Side-chain substitutions in a minibinder designed against a BrnT toxin

The target was a bacterial toxin of the BrnT family.

Target sequence: MEFEWDDDKAAANLRKHGVAFEDAVRVFFDPLAIREQDRVVDGEERWQIIGTIGGYTLLLVAHTTTDQNNGKELIRIISARKAEKIERRRYEAS

Starting binder sequence: MTEEEIEELMDDFIDAFEDDDYAGTPEEERRAFITRFRNLTGNTDPALAERYFEQYLAEKAERARRQ

Predicted starting complex, target first:
Amino acid sequence: MEFEWDDDKAAANLRKHGVAFEDAVRVFFDPLAIREQDRVVDGEERWQIIGTIGGYTLLLVAHTTTDQNNGKELIRIISARKAEKIERRRYEAS
Amino acid sequence: MTEEEIEELMDDFIDAFEDDDYAGTPEEERRAFITRFRNLTGNTDPALAERYFEQYLAEKAERARRQ
């Protein structure tokens, strides 16, 4: 699993949501994370993952995914924020 | 999720959906809203999802007027 993002989007996300994309990567290693397709934009699947990066912090991360020729998934992070109450409820119900 | 639980959380859902800076045609926006509604709530009643989508549009229009 490999990660990438646009540096300008990462900076804007940190200003808007207070979440660094470097920290958001950690949700992809939460074994209880919920990963669902949210929409398709111009033929590109956009996904959401809800997962924890520590005992008290639950994030929603919007991302794309591409299967690479080397067998590794390439994940592009689009945005990251703290989960809202309805998203926490979804995570806890799984 | 029960309809009462959904009603308790729908202001939060709508705020999060709008804050996620959705781009697309009006029909793409509607489809994305309904998809996320079903993913988060487990509720498949299309009339209920449509009612909340109309609430979302009204709140979005109100915020645009304040700006």

All structures and outcomes described here came from computational prediction, and binding was never measured.

Trial 1, L9Y/A23G/N39R/T41F, gave a predicted gain over the starting binder. The binder's R39 kept the hydrogen bond that asparagine had made to the backbone of target Q37, and added salt bridges to E36 and D38 and a hydrogen bond to Q48. F41 rested against target I86, which threonine had only grazed. Y9 covered the same target residues as leucine (K85, I86 and R89), and G23 lightly touched target R39 and V41. Charge pairing and better nonpolar coverage may both have contributed. All four substitutions were carried forward in the parent sequence, the best design so far.

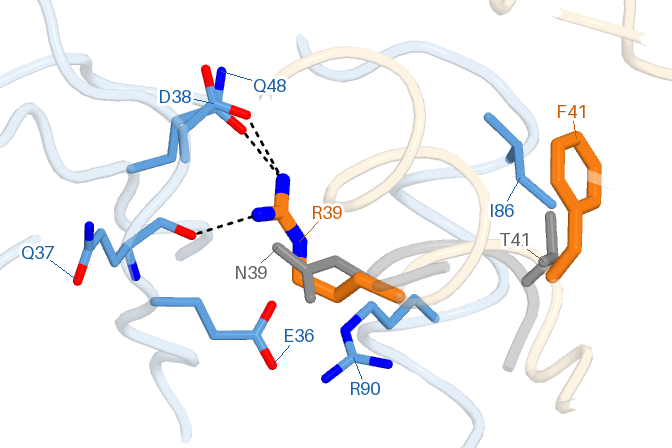
N39R and T41F near target E36, D38 and I86, with old side chains gray, new ones orange and target residues blue. Here and below, any dashes link polar atoms that lie close in one sampled model; a bond that most other predictions lack is treated as absent in the text.

In trial 2, D19E/D20L/A32G produced a large predicted loss, and the binder could not be placed reliably. Its D19 and D20 had formed salt bridges with target K16 and R81, while A32 had lain against target R39. Leucine cannot pair with a charge, and glycine tends to weaken a helix, so either could have been responsible.

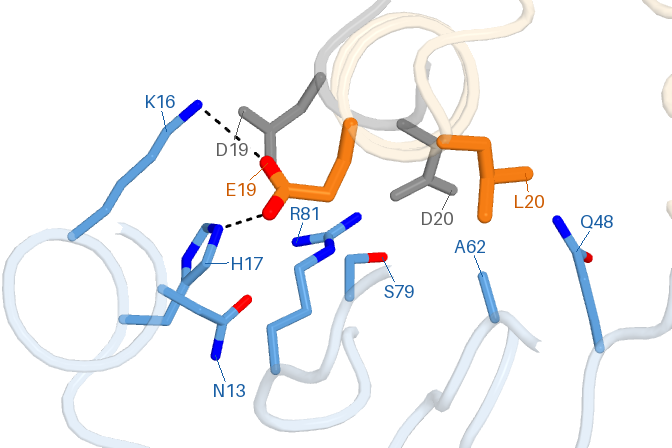
D20L and D19E near target K16, Q48 and R81.

F17K/D21N/R36A/L40M, in trial 3, was expected to hurt badly, leaving no dependable model of the complex. Alanine removed the binder's R36 salt bridge to target D38, and lysine put a positive charge where F17 had met target R39. Methionine replaced a leucine that had fitted against target I86, E87 and R90. Their separate costs were unknown.

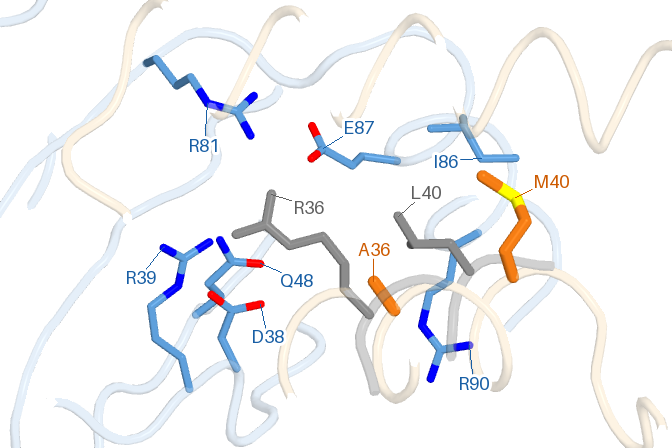
L40M and R36A near target D38, I86 and R90, overlaid on the parent's pose.

Trial 4 introduced Y9E/F17D/E28D, for a large predicted loss and an uncertain binding mode. The binder's Y9 had covered target K85, I86 and R89, and F17 had leaned on target R39. Acids might seem suited to such basic neighbors, but lysine and arginine also have long nonpolar stems, which the rings probably covered better.

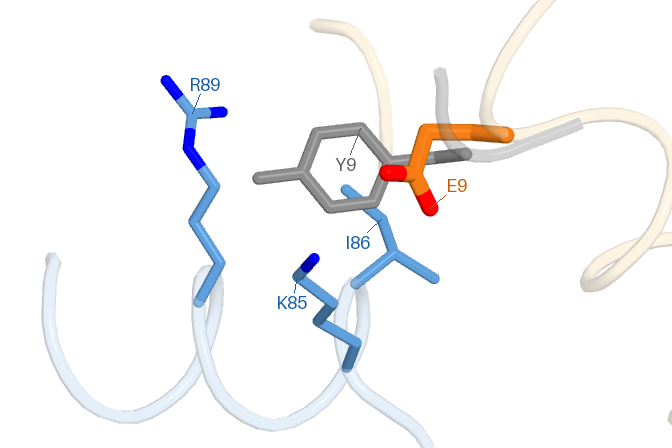
Y9E near target K85, I86 and R89, overlaid on the parent's pose.

With Y9H/Y22F/G23P, trial 5 brought a steep predicted loss, and no trustworthy pose emerged. Histidine offered less nonpolar surface to target I86. In the binder's loop beside target R39, position 22 lost its hydroxyl, and proline restricted a backbone that glycine had left flexible, perhaps distorting the loop.

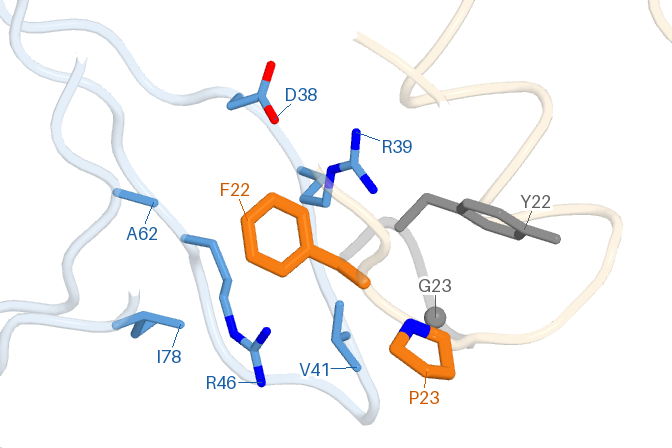
Y22F and G23P near target R39, V41 and R46, overlaid on the parent's pose.

Trial 6, Y22L/P46E/E59R, was expected to help. Tyrosine had rested only on target R39, whereas L22 settled among target D38, R39, A62 and I78, and its backbone formed a hydrogen bond with R46. The backbone of the binder's G23 also bonded to target R39, although the salt bridge from binder R39 to target D38 was lost. Positions 46 and 59, in the binder's third helix, made no lasting target contact, so the fit of the compact leucine was the likeliest explanation. All three substitutions joined the parent sequence.

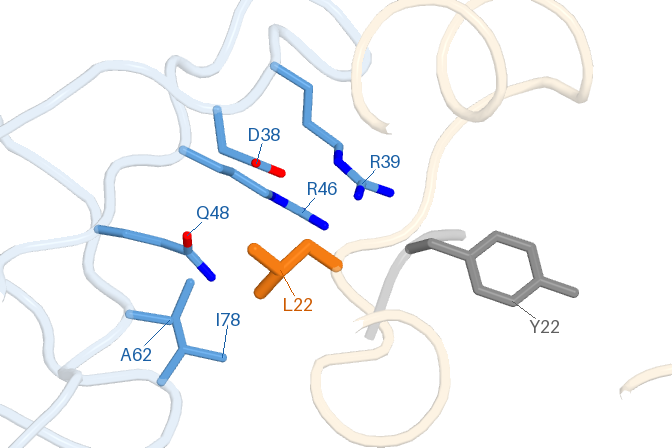
Y22L among target D38, R39, R46, A62 and I78.

A16M/F17Y/E28K caused a large predicted loss in trial 7, with the binder's placement unresolved. The original residues had made only glancing contacts with the target: A16 with R81 and E84, F17 with R39, and E28 with V40 and V41. Methionine may have crowded the interface, but these contacts did not explain the size of the loss.

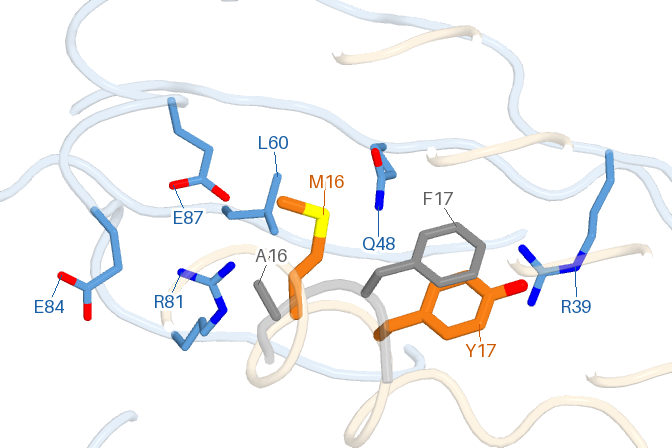
A16M and F17Y near target R39, R81 and E84.

In trial 8, M1S/D20K/L22F was expected to hurt severely. The binder adopted a different pose, with K20 and F22 against target L32 and K20 hydrogen-bonded to the backbone of S94. S1 lacked methionine's contacts with target I86 and R89. In the parent sequence, D20 had bonded to target Q48 and R81, so reversing its charge plausibly disfavored the original site, as might the bulkier residue at 22.

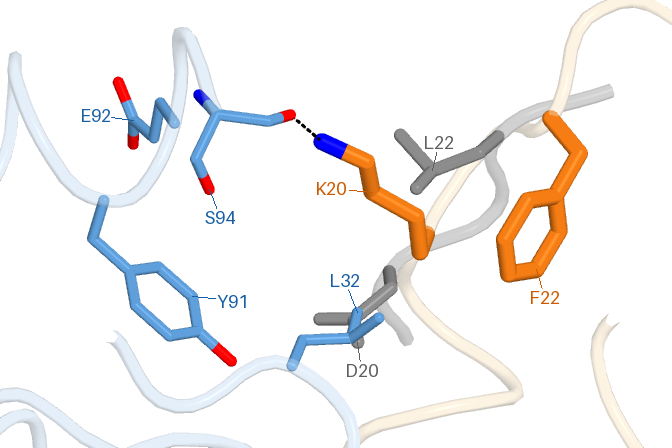
L22F and D20K near target L32 and S94, with the parent overlaid on the new pose.

Trial 9 combined L22Q/G23S/E29R/R36Q and suffered a large predicted loss, yielding no credible docking. Glutamine put a polar group where the binder's L22 had met target A62 and I78, and R36Q removed the charge that had paired with target D38. E29R also placed a positive charge near target R39. Any of these could have contributed.

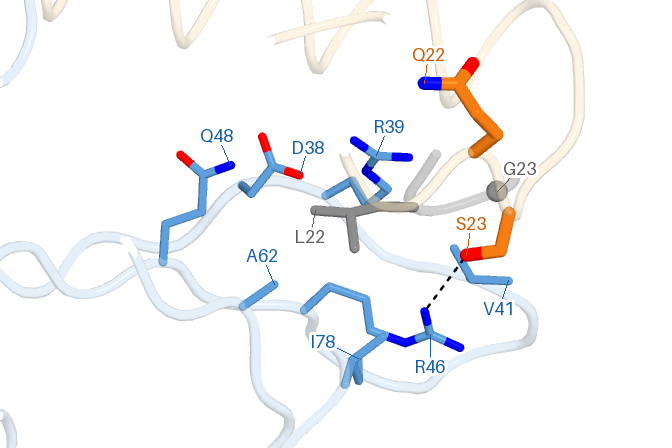
L22Q and G23S near target R39, R46, A62 and I78.

For D12H/L22E/E29I, trial 10, the predicted loss was large and the complex poorly defined. Removing the binder's D12 might have eased repulsion from target E84, but any benefit was outweighed. The likelier liability was glutamate at 22, a charge in the place where leucine had adjoined target A62, I78 and the acidic D38.

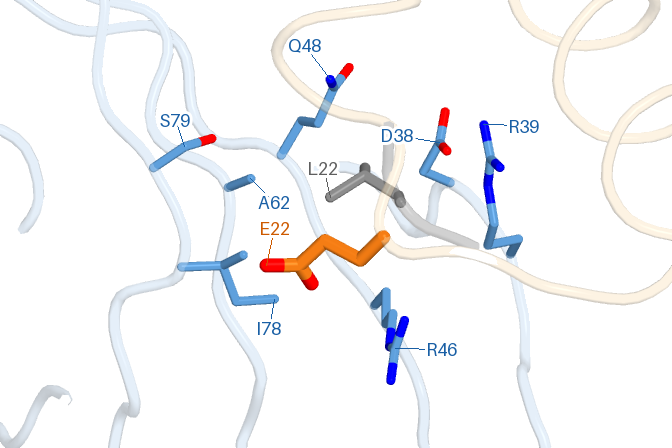
L22E near target D38, A62 and I78, overlaid on the parent's pose.

E28G/R39Y/F41I was expected to hurt greatly in trial 11, and no pose was well supported. Tyrosine may have been too rigid to lie against target E36 and bond to the Q37 backbone as the binder's arginine had. Isoleucine changed the shape presented to target I86, and glycine may have loosened the binder's second helix.

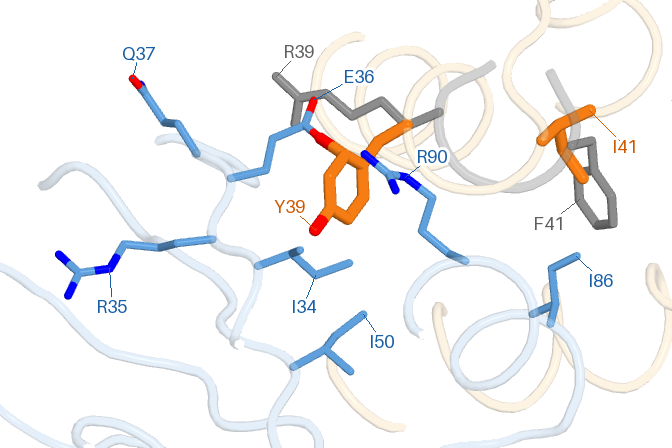
R39Y and F41I near target E36, Q37 and I86.

Trial 12, D19S/D20N/R36N/R39N, gave a large predicted loss. The binder's S19 and N20 formed hydrogen bonds with target R81, N36 with D38, and N39 with E36. However, the salt bridges from binder positions 19, 20 and 36 to target K16, R81 and D38 were gone. Neutral hydrogen bonds appeared to be poor replacements for this set of charge pairs.

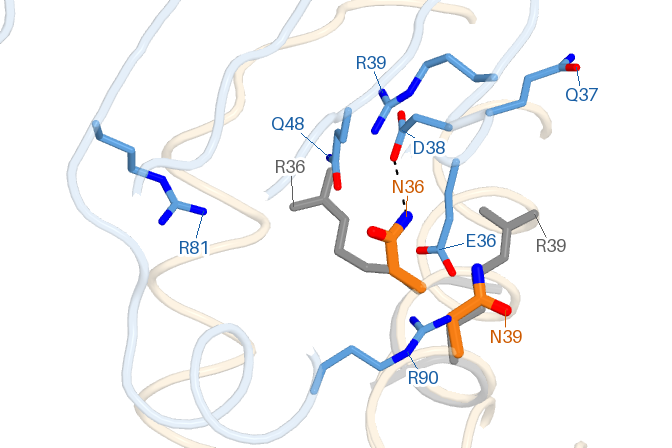
R39N and R36N near target E36, Q37 and D38.

T2S/E28Q/R39N/R66Q left the prediction essentially unchanged in trial 13, and the parent sequence was retained. The binder's N39 hydrogen-bonded to target E36, Q28 to the backbone of V40, and R36 to Q48, while positions 2 and 66 stayed clear of the target. Asparagine was thus tolerated at 39 in this setting, which suggested that the loss in trial 12 came mainly from the other substitutions.

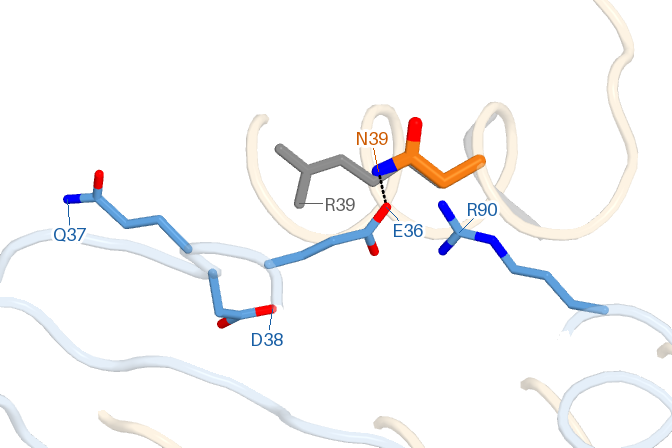
R39N near target E36, Q37 and R90.

In trial 14, L22E/E28Q/A32M led to a heavy predicted loss. The binder's E22 formed salt bridges with target R39 and R46 but gave up leucine's contacts with A62 and I78, and the hydrogen bonds from G23 to target R39 and D20 to target Q48 disappeared. M32 touched the same target residues as alanine, and Q28 made no lasting contact. The new charge pairs apparently could not make up for the loop's lost fit.

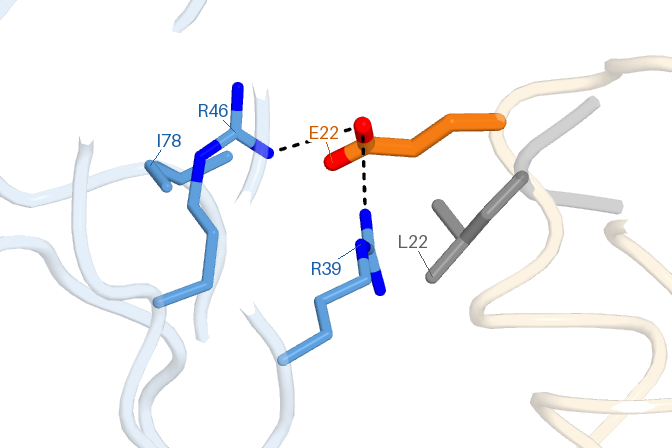
L22E near target R39, R46 and I78, with the parent overlaid on the new pose.

Trial 15, D20S/E29D/A32L, was expected to hurt substantially. Serine lost the bonds from the binder's D20 to target Q48 and R81, and L32 touched target R39 but no longer D38. Though unchanged, L22 lost its hold on target D38, R39 and R46. Removing the aspartate or enlarging residue 32 may have displaced the loop, and a regained salt bridge from binder R39 to target D38 did not compensate.

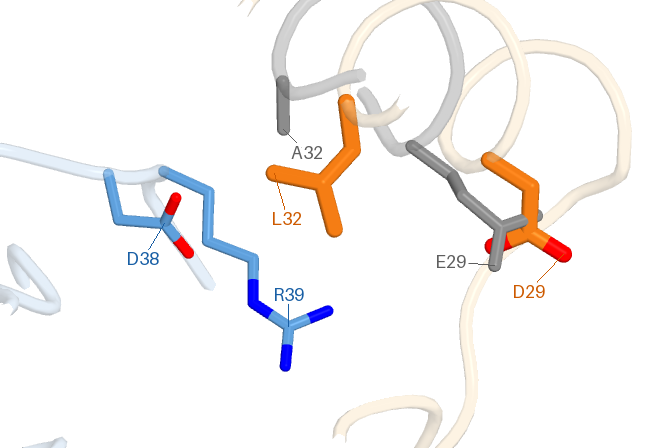
A32L and E29D near target D38 and R39.

A large predicted loss followed L22Y/G24D/E29D in trial 16. The binder's Y22 lay against target R39 and V41, without reaching A62 or I78, and the backbone hydrogen bonds from positions 22 and 23 were lost. D24 gained a salt bridge to target R39, but this seemed to matter less than the seating of the loop.

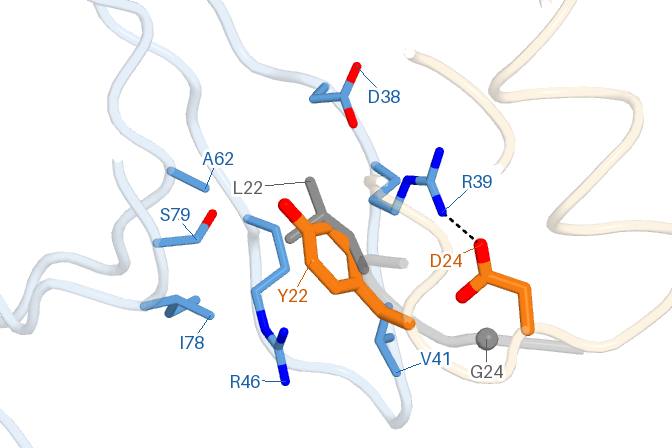
L22Y and G24D near target R39, V41, A62 and I78.

Trial 17, E18I/Q55R/K60A, produced a predicted gain. None of these binder positions made steady contact with the target before or after. Elsewhere, the binder's A16 moved against target E84, and D19 lay against K16 and bonded to it through its backbone, while the L22 contact with target D38 was lost. The contacts offered no direct explanation, although an effect on the binder's own helices was possible. The three substitutions entered the parent sequence.

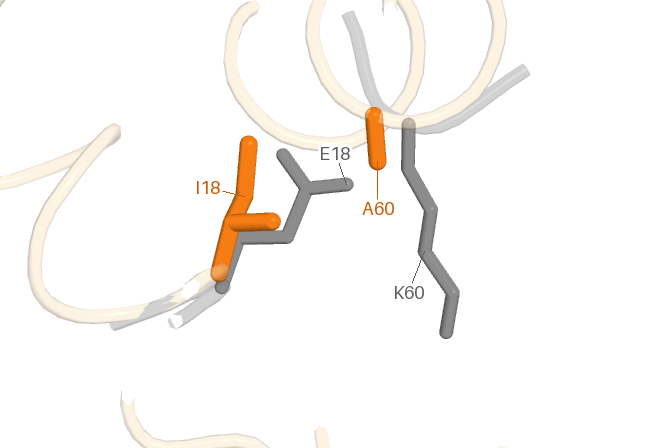
E18I and K60A, with no target residue close enough to be drawn.

In trial 18, A16L/D20N/L22Y was expected to hurt sharply, and the binder found no reliable position. Asparagine removed the charge that had paired with target R81. Larger side chains also replaced A16, beside target E84, and L22, beside target R39 and A62, so crowding may have added to the cost.

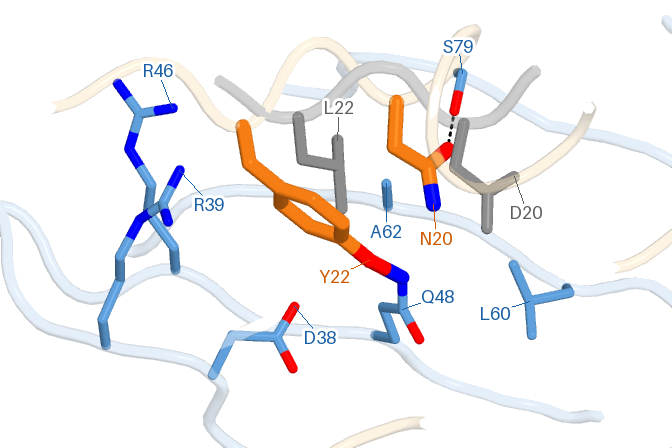
L22Y and D20N near target R39, Q48 and A62.

R36N/R39E/F41M, trial 19, resulted in a large predicted loss and an indeterminate pose. The binder's arginines had formed salt bridges with target D38 and E36. Asparagine neutralized the first, and glutamate probably turned the second attraction into repulsion. Methionine also replaced the ring that had covered target I86.

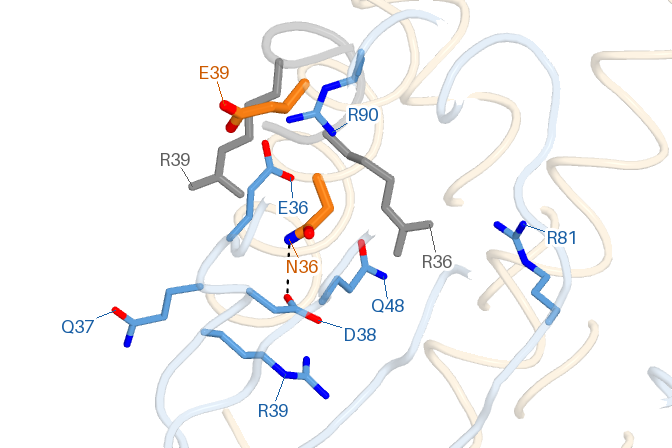
R39E and R36N near target E36, Q37 and D38.

The best design was the product of trial 17, which carried the substitutions from trials 1, 6 and 17. It showed a large predicted gain over the starting binder, and its interface was modelled with confidence.

Final binder sequence: MTEEEIEEYMDDFIDAFIDDDLGGTPEEERRAFITRFRRLFGNTDEALAERYFERYLARAAERARRQ

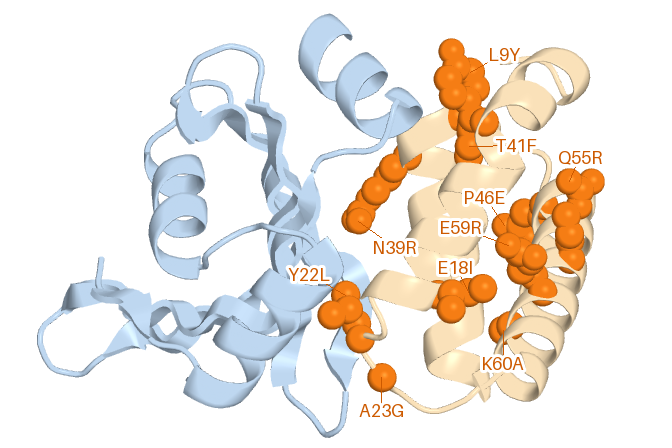
The final complex, with the target pale blue, the binder pale orange and side chains that differ from the start shown as orange spheres.

Because substitutions always came in groups, the preferences at individual positions remained inferences. The predictions favored leucine at binder position 22, against target R39 and A62, followed by glycine, with both backbones hydrogen-bonded to target arginines. They also favored a nonpolar cluster around target I86, built from the binder's M1, Y9, L40 and F41, and small residues at binder positions 16 and 32.

Around these contacts, the predictions favored aspartates at binder positions 19 and 20, facing target K16 and R81, and arginine at 36, facing target D38. Binder position 39 accommodated arginine or asparagine, each able to donate a hydrogen bond to target E36. The changes to avoid were polar, charged or aromatic replacements for L22, neutralizing or reversing the charges at 20 and 36, an acid or ring at 39, and extra bulk at 16 or 32. New salt bridges did not rescue designs in which the loop had lost its modelled fit.